Tuning a minibinder against a NUDIX hydrolase

The starting design is a 93-residue minibinder that lays its fourth helix across several strands of its target, a NUDIX hydrolase from Alphaproteobacteria.

Target sequence: MIRRFGERVKPEKRYTLRHGAYGVLIRNGQVLLTHQSAPLPEFQLPGGGIDPGESAVTALHREVFEETGWAITGLRRLGAFRRFTYMPDYEIWAEKLCTIYLARPVLRRGPPSEPAHRAVWLAPEAALEALENAGDHHFLQSALRSLSRRAA

Starting binder: DISLSSVGKKADVLDPKDRKALKKLVKEVDKAVKKHKGDPEKLRELVKKAAGMYVSKGISDYKKNPNFKELLVQVLIILSEMMNEHDEEVARQ

Backbone model:
Amino acid sequence: MIRRFGERVKPEKRYTLRHGAYGVLIRNGQVLLTHQSAPLPEFQLPGGGIDPGESAVTALHREVFEETGWAITGLRRLGAFRRFTYMPDYEIWAEKLCTIYLARPVLRRGPPSEPAHRAVWLAPEAALEALENAGDHHFLQSALRSLSRRAA
Amino acid sequence: DISLSSVGKKADVLDPKDRKALKKLVKEVDKAVKKHKGDPEKLRELVKKAAGMYVSKGISDYKKNPNFKELLVQVLIILSEMMNEHDEEVARQ
Repeated sequence: MIRRFGERVKPEKRYTLRHGAYGVLIRNGQVLLTHQSAPLPEFQLPGGGIDPGESAVTALHREVFEETGWAITGLRRLGAFRRFTYMPDYEIWAEKLCTIYLARPVLRRGPPSEPAHRAVWLAPEAALEALENAGDHHFLQSALRSLSRRAA
Repeated sequence: DISLSSVGKKADVLDPKDRKALKKLVKEVDKAVKKHKGDPEKLRELVKKAAGMYVSKGISDYKKNPNFKELLVQVLIILSEMMNEHDEEVARQ
């Protein structure tokens, strides 16, 4: 069962299904997030939509590079969630099926190519406070708890 | 359009305590860039400091003084871009 996070489904809206891949990205005890400047300022897990014919893993590598300039490694699937929201840039109501991975940034290969996104390193506590998306928050928290158990 | 100079100027609208704290942080970041040539370890230390200041301002403080948390985000963006530029230069060598 894939959990829903965020706002309740509006029965009068038609939702377009959009598959996406997103990453909990951790390096040297810091979390890499994107800050989206528009349409509203928001910290988010890096990631995005899966293109036709593209695997979730390939999409994650591509989207993280586009948004942050980072190459990643050690991908491990954490799970998925559904988020029902309006996407103003596409002028649609979306059912976002978000597949979440844990991964490690290893090398920045260049500048990001997504003009509205800025990559930001945050301490884990700040990253948890910054994420307004409940699904993103849930999976970041889960990943941090898992990593703490291994370090112990 | 995000720069340490612009953050420093925008800090003038903050309450005196927050203005002092943010201007001090801006000076520390500027020094780390100029004296340490953007050493990743020094930048990481400043990221932790700025993030700590961000976390210490709860949701209630954000609503009362949204400019302080917003300017801290701009500092975090600047620091993160400097760390990214360092890694990018290393990759080209």

Along that helix, binder V73 rests on target H35 and F43, L76 on L122, I77 on R118 and V120, and M83 on W121. Binder S80 lies against target V120 and hydrogen bonds to the backbone of W121, while binder N84 hydrogen bonds to target W70 and touches R108. Binder E81 and D87 form salt bridges with target R108 and R27, respectively. From the third helix, V55 reaches target A126.

All structures and binding changes here come from a model's predictions for each variant, with nothing measured. Each trial mutates the best design so far, called the template.

Q: What happens with I2->D and L76->Y together?

A: The pair scores far below the template. I2 only grazes target R118, whereas L76 sits against target L122, and after the mutations the model cannot place the binder reliably. Tyrosine may be too bulky for the leucine's spot, though either mutation could contribute.

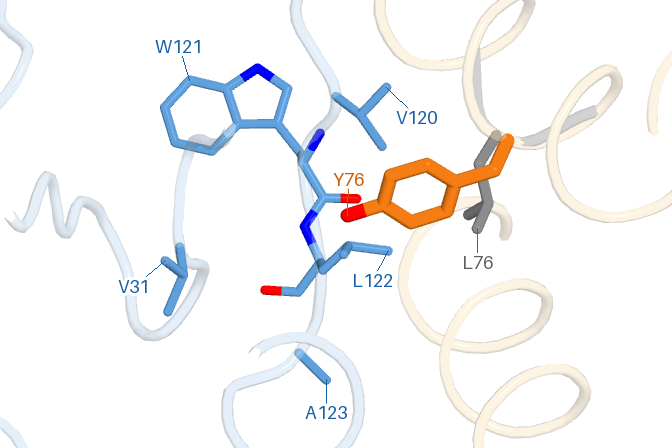
L76->Y overlaid on the template's pose, with the old side chain gray, the new one orange and target residues, including V120, W121 and L122, blue. Each close-up shows one of several predicted models, with close polar atoms joined by dashes; the discussion ignores those that don't recur across predictions.

Q: How do K35->N and S80->K fare?

A: They are predicted to be very harmful. K35 has no lasting contact with the target, but S80 sits close enough to bond to the backbone of target W121. The variant has no dependable pose, and a long, charged lysine in that tight space is the likelier culprit.

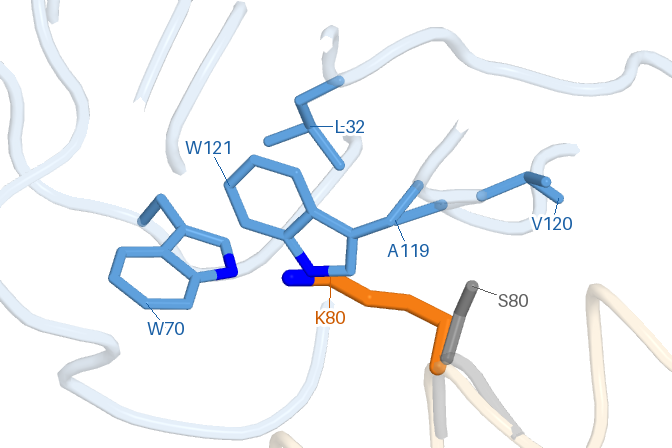
S80->K overlaid on the template's pose, near target A119, V120 and W121.

Q: What does V47->I do?

A: It scores about level with the template and is not kept. Valine, on the third helix, just brushes target Q30 and W121. Isoleucine is one carbon larger and settles against W121, but the added contact brings no clear gain.

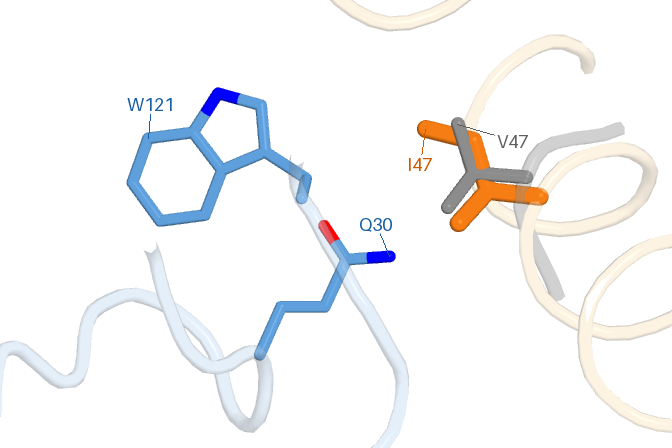
V47->I beside target Q30 and W121.

Q: What about S80->W?

A: It is computed to be unfavorable. Serine fits against target V120 and bonds to the W121 backbone, while tryptophan leaves the binder's placement uncertain. Its large rings probably lack room where the helix meets the strand.

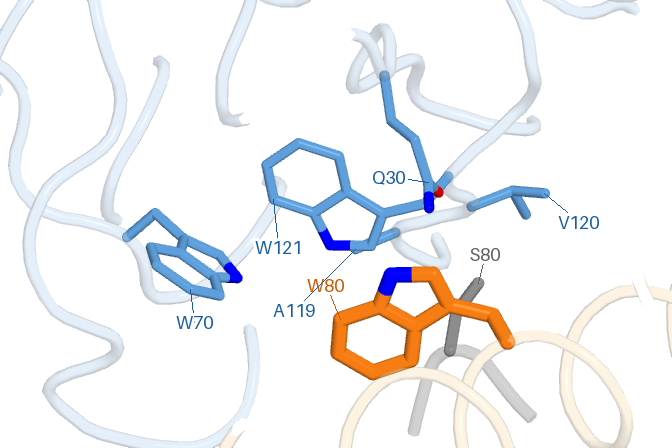
S80->W with target W70, V120 and W121.

Q: How does N84->D compare?

A: It scores above the template and replaces it. Aspartate keeps the hydrogen bond to target W70 and the contact with R108, rests against W70, and adds a hydrogen bond to target W121. Tryptophan ring NH groups donate hydrogen bonds and both aspartate side-chain oxygens can accept them, which may explain the gain. A negative charge should also suit the nearby arginine.

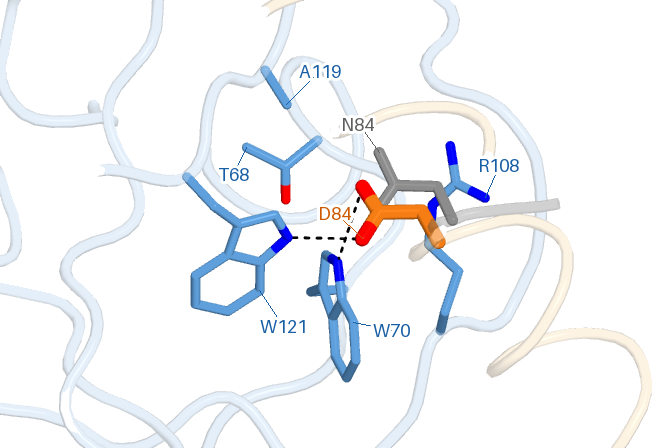
N84->D among target W70, R108 and W121.

Q: With D84 in place, what comes of S80->N?

A: It is predicted to be harmful. Asparagine retains serine's contact with target V120 and its bond to the W121 backbone, and also leans on W121. Further along, however, binder D84 loses its hold on target W70, and binder D87 its salt bridge with target R27. The larger side chain may nudge the helix out of position.

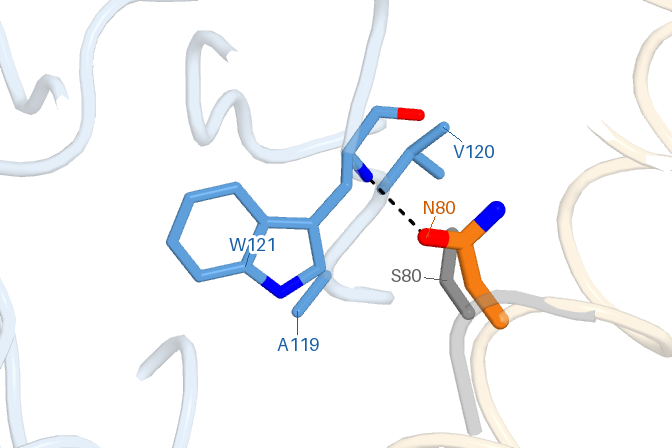
S80->N next to target A119, V120 and W121.

Q: What is the effect of V73->T?

A: It is predicted to be harmless, with no clear benefit, so V73 stays. Threonine has nearly the shape of valine and meets the same target residues, H35 and F43. Binder V55 gains contact with target E125, and binder K69 a salt bridge with target E132, to little overall effect.

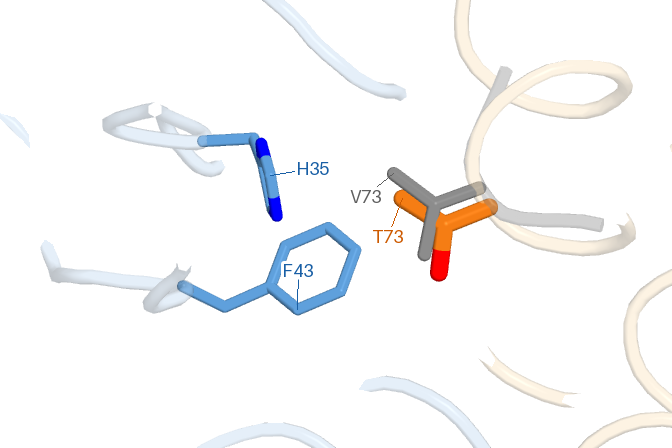
V73->T against target H35 and F43.

Q: How does L76->K turn out?

A: It is computed to be strongly unfavorable. Leucine makes a hydrophobic contact with target L122, and with lysine the model finds no convincing arrangement. Burying a charge there is probably costly.

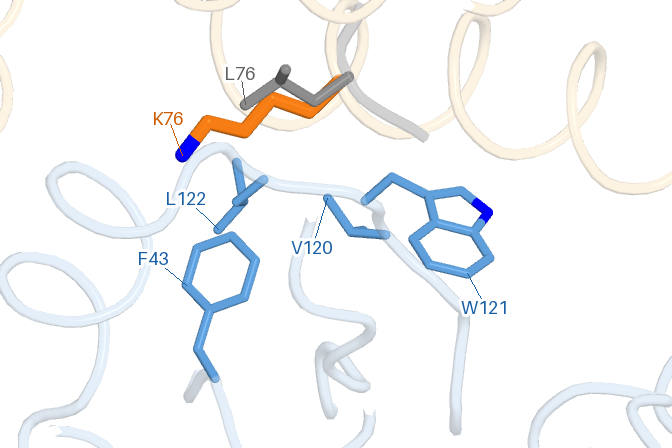
L76->K overlaid on the template's pose, near target F43, V120 and L122.

Q: What do D1->K and V47->L do together?

A: They score above the template, and both carry forward. Position 1 makes no stable target contact before or after, while leucine turns valine's glancing touch into packing against target W121. That suggests a role for leucine, but isoleucine reaches W121 without a gain, and this trial cannot separate the two mutations.

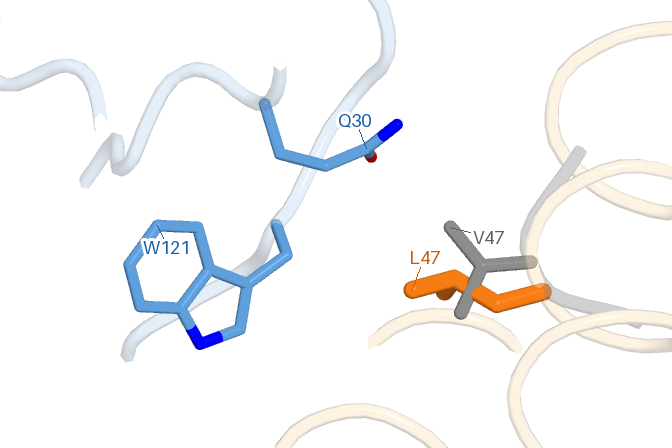
V47->L beside target Q30 and W121.

Q: What about Y62->W?

A: It is computed to be roughly neutral and is left behind. Neither ring, at this position on the third helix, engages the target consistently.

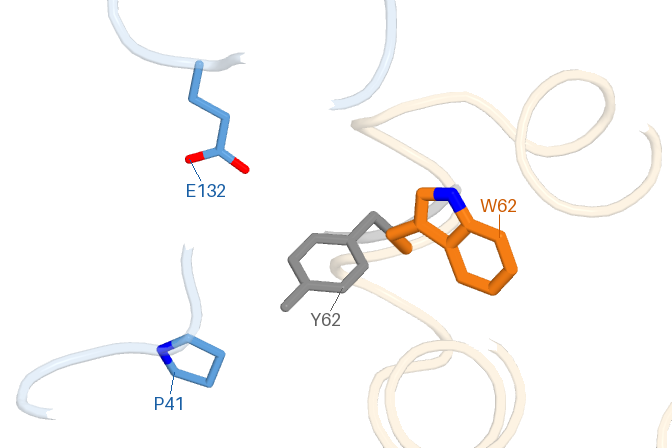
Y62->W with target P41 and E132.

Q: How does I2->Y fare?

A: It scores about the same as the template, which stands. Tyrosine lies against target R118, where isoleucine makes only faint contact. A contact from a possibly mobile loop may be worth little.

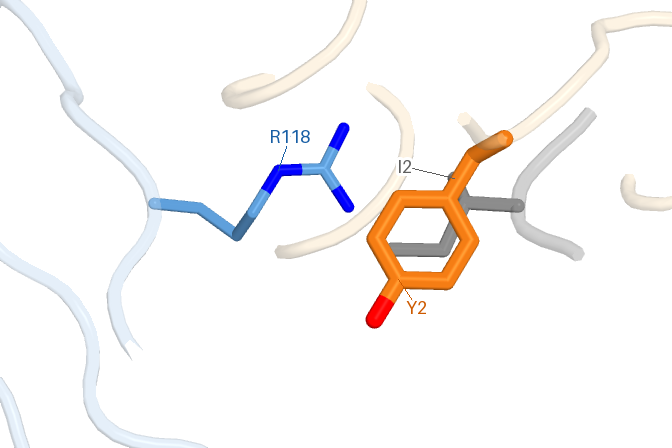
I2->Y next to target R118.

Q: And Y62->E?

A: It is predicted to be harmless but no improvement, so Y62 remains. Like tyrosine, glutamate finds no regular partner on the target. Binder Y54 loses contact with target F43, apparently at little cost.

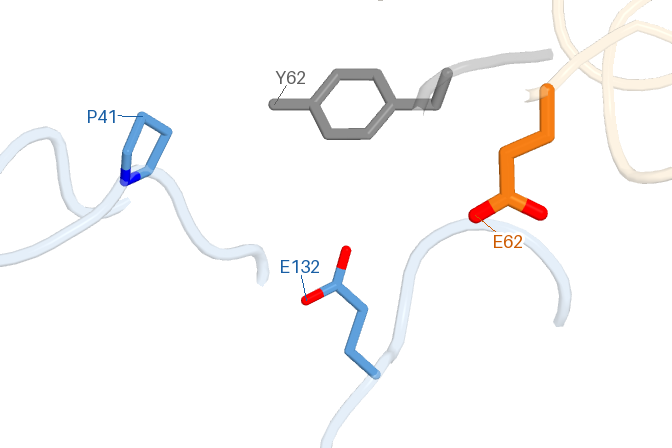
Y62->E with target P41 and E132.

Q: What happens with L47->N?

A: It is predicted to be helpful and joins the template. Where leucine simply rests on target W121, asparagine hydrogen bonds to that residue's backbone and to target Q30. Binder M83 also picks up a contact with W121 that the outgoing template lacks. An amide can both donate and accept hydrogen bonds, which seems to suit these polar groups better than a hydrocarbon does.

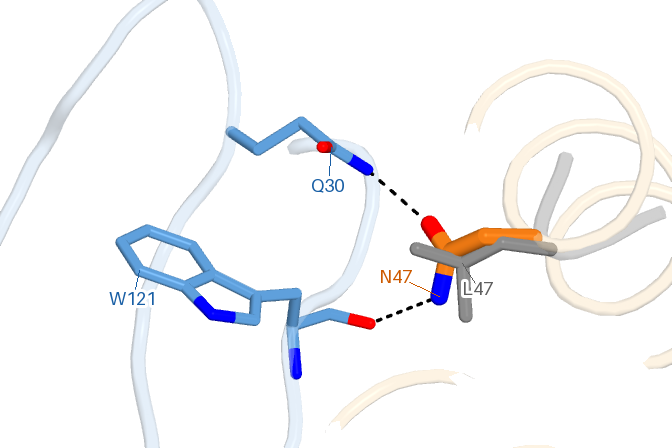
L47->N beside target Q30 and W121.

Q: How do D84->S and A91->Y compare with the template?

A: Together they score below it. Serine still touches target W70 and R108 and bonds to W121, but aspartate's hydrogen bond to W70 and the backbone hydrogen bond with R108 are gone. So is the salt bridge from binder E88 to target R108. Tyrosine meets target L107 more fully than alanine does, so the losses around position 84 are the more plausible cause, though neither mutation is tested alone.

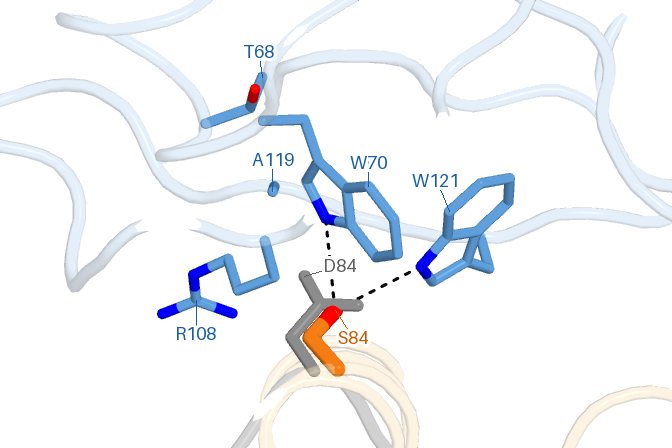
D84->S among target W70, R108 and W121.

Q: What comes of N47->A with L76->I?

A: The combination is computed to be unfavorable. Alanine gives up the hydrogen bonds to target Q30 and the W121 backbone. Isoleucine keeps leucine's contact with target L122, and binder I77 gains one with target H35. The missing bonds offer a simple explanation, but isoleucine's different branching could also matter.

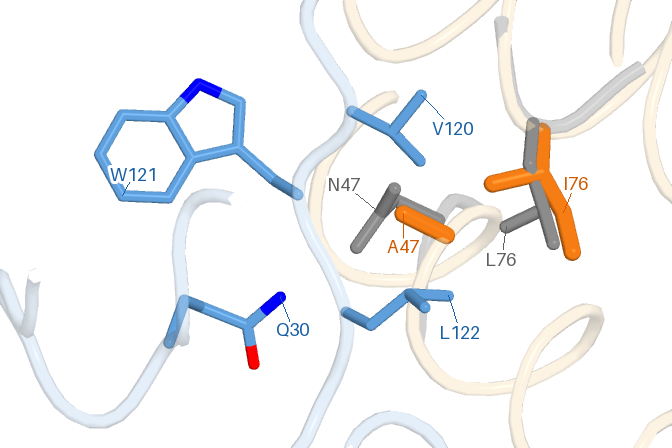
N47->A and L76->I with target Q30, W121 and L122.

Q: What do Y54->F and D84->E do?

A: They score far below the template. Phenylalanine keeps tyrosine's contacts with target E129 and A130 but loses F43. Glutamate still bonds to target W70 and W121, adds packing against W121, and gains a salt bridge with R108 while losing the backbone hydrogen bond there. Binder M83 and D87 come away from target W121 and W70, respectively. The longer acid may displace the helix, but the contacts do not fully explain so large a drop, and either mutation could be responsible.

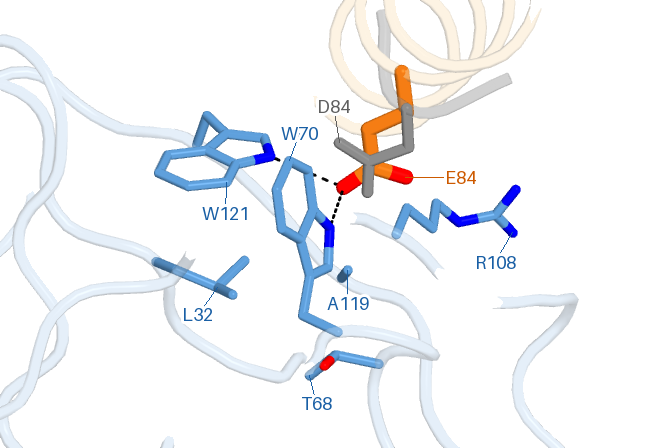
D84->E among target W70, R108 and W121.

The best design carries D1->K, V47->N (by way of leucine) and N84->D. It scores far above the start, and its interface is predicted with confidence.

Final binder: KISLSSVGKKADVLDPKDRKALKKLVKEVDKAVKKHKGDPEKLRELNKKAAGMYVSKGISDYKKNPNFKELLVQVLIILSEMMDEHDEEVARQ

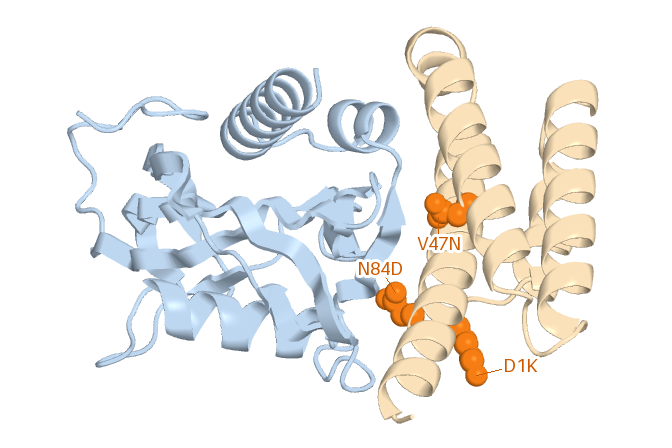
The final complex, with the target pale blue, the binder pale orange and the mutated side chains K1, N47 and D84 as orange spheres.

The predictions favor a binder that surrounds target W121 with well-fitted polar groups. That means asparagine at binder position 47 for target Q30 and the W121 backbone, a small serine at 80 for the same backbone, and aspartate at 84 for target W70, W121 and R108. Hydrophobic packing accompanies these bonds, with binder L76 on target L122, M83 on W121, and Y54 and V73 on F43, although threonine serves about equally at 73. Binder E81 and E88 supply acids for target R118 and R108.

The predictions argue against larger side chains at binder position 80 and lysine at 76. Tyrosine or isoleucine at 76, serine or glutamate at 84, alanine at 47 and phenylalanine at 54 also look risky, though each appears only in a pair of mutations. The single mutations at positions 2 and 62 make little predicted difference.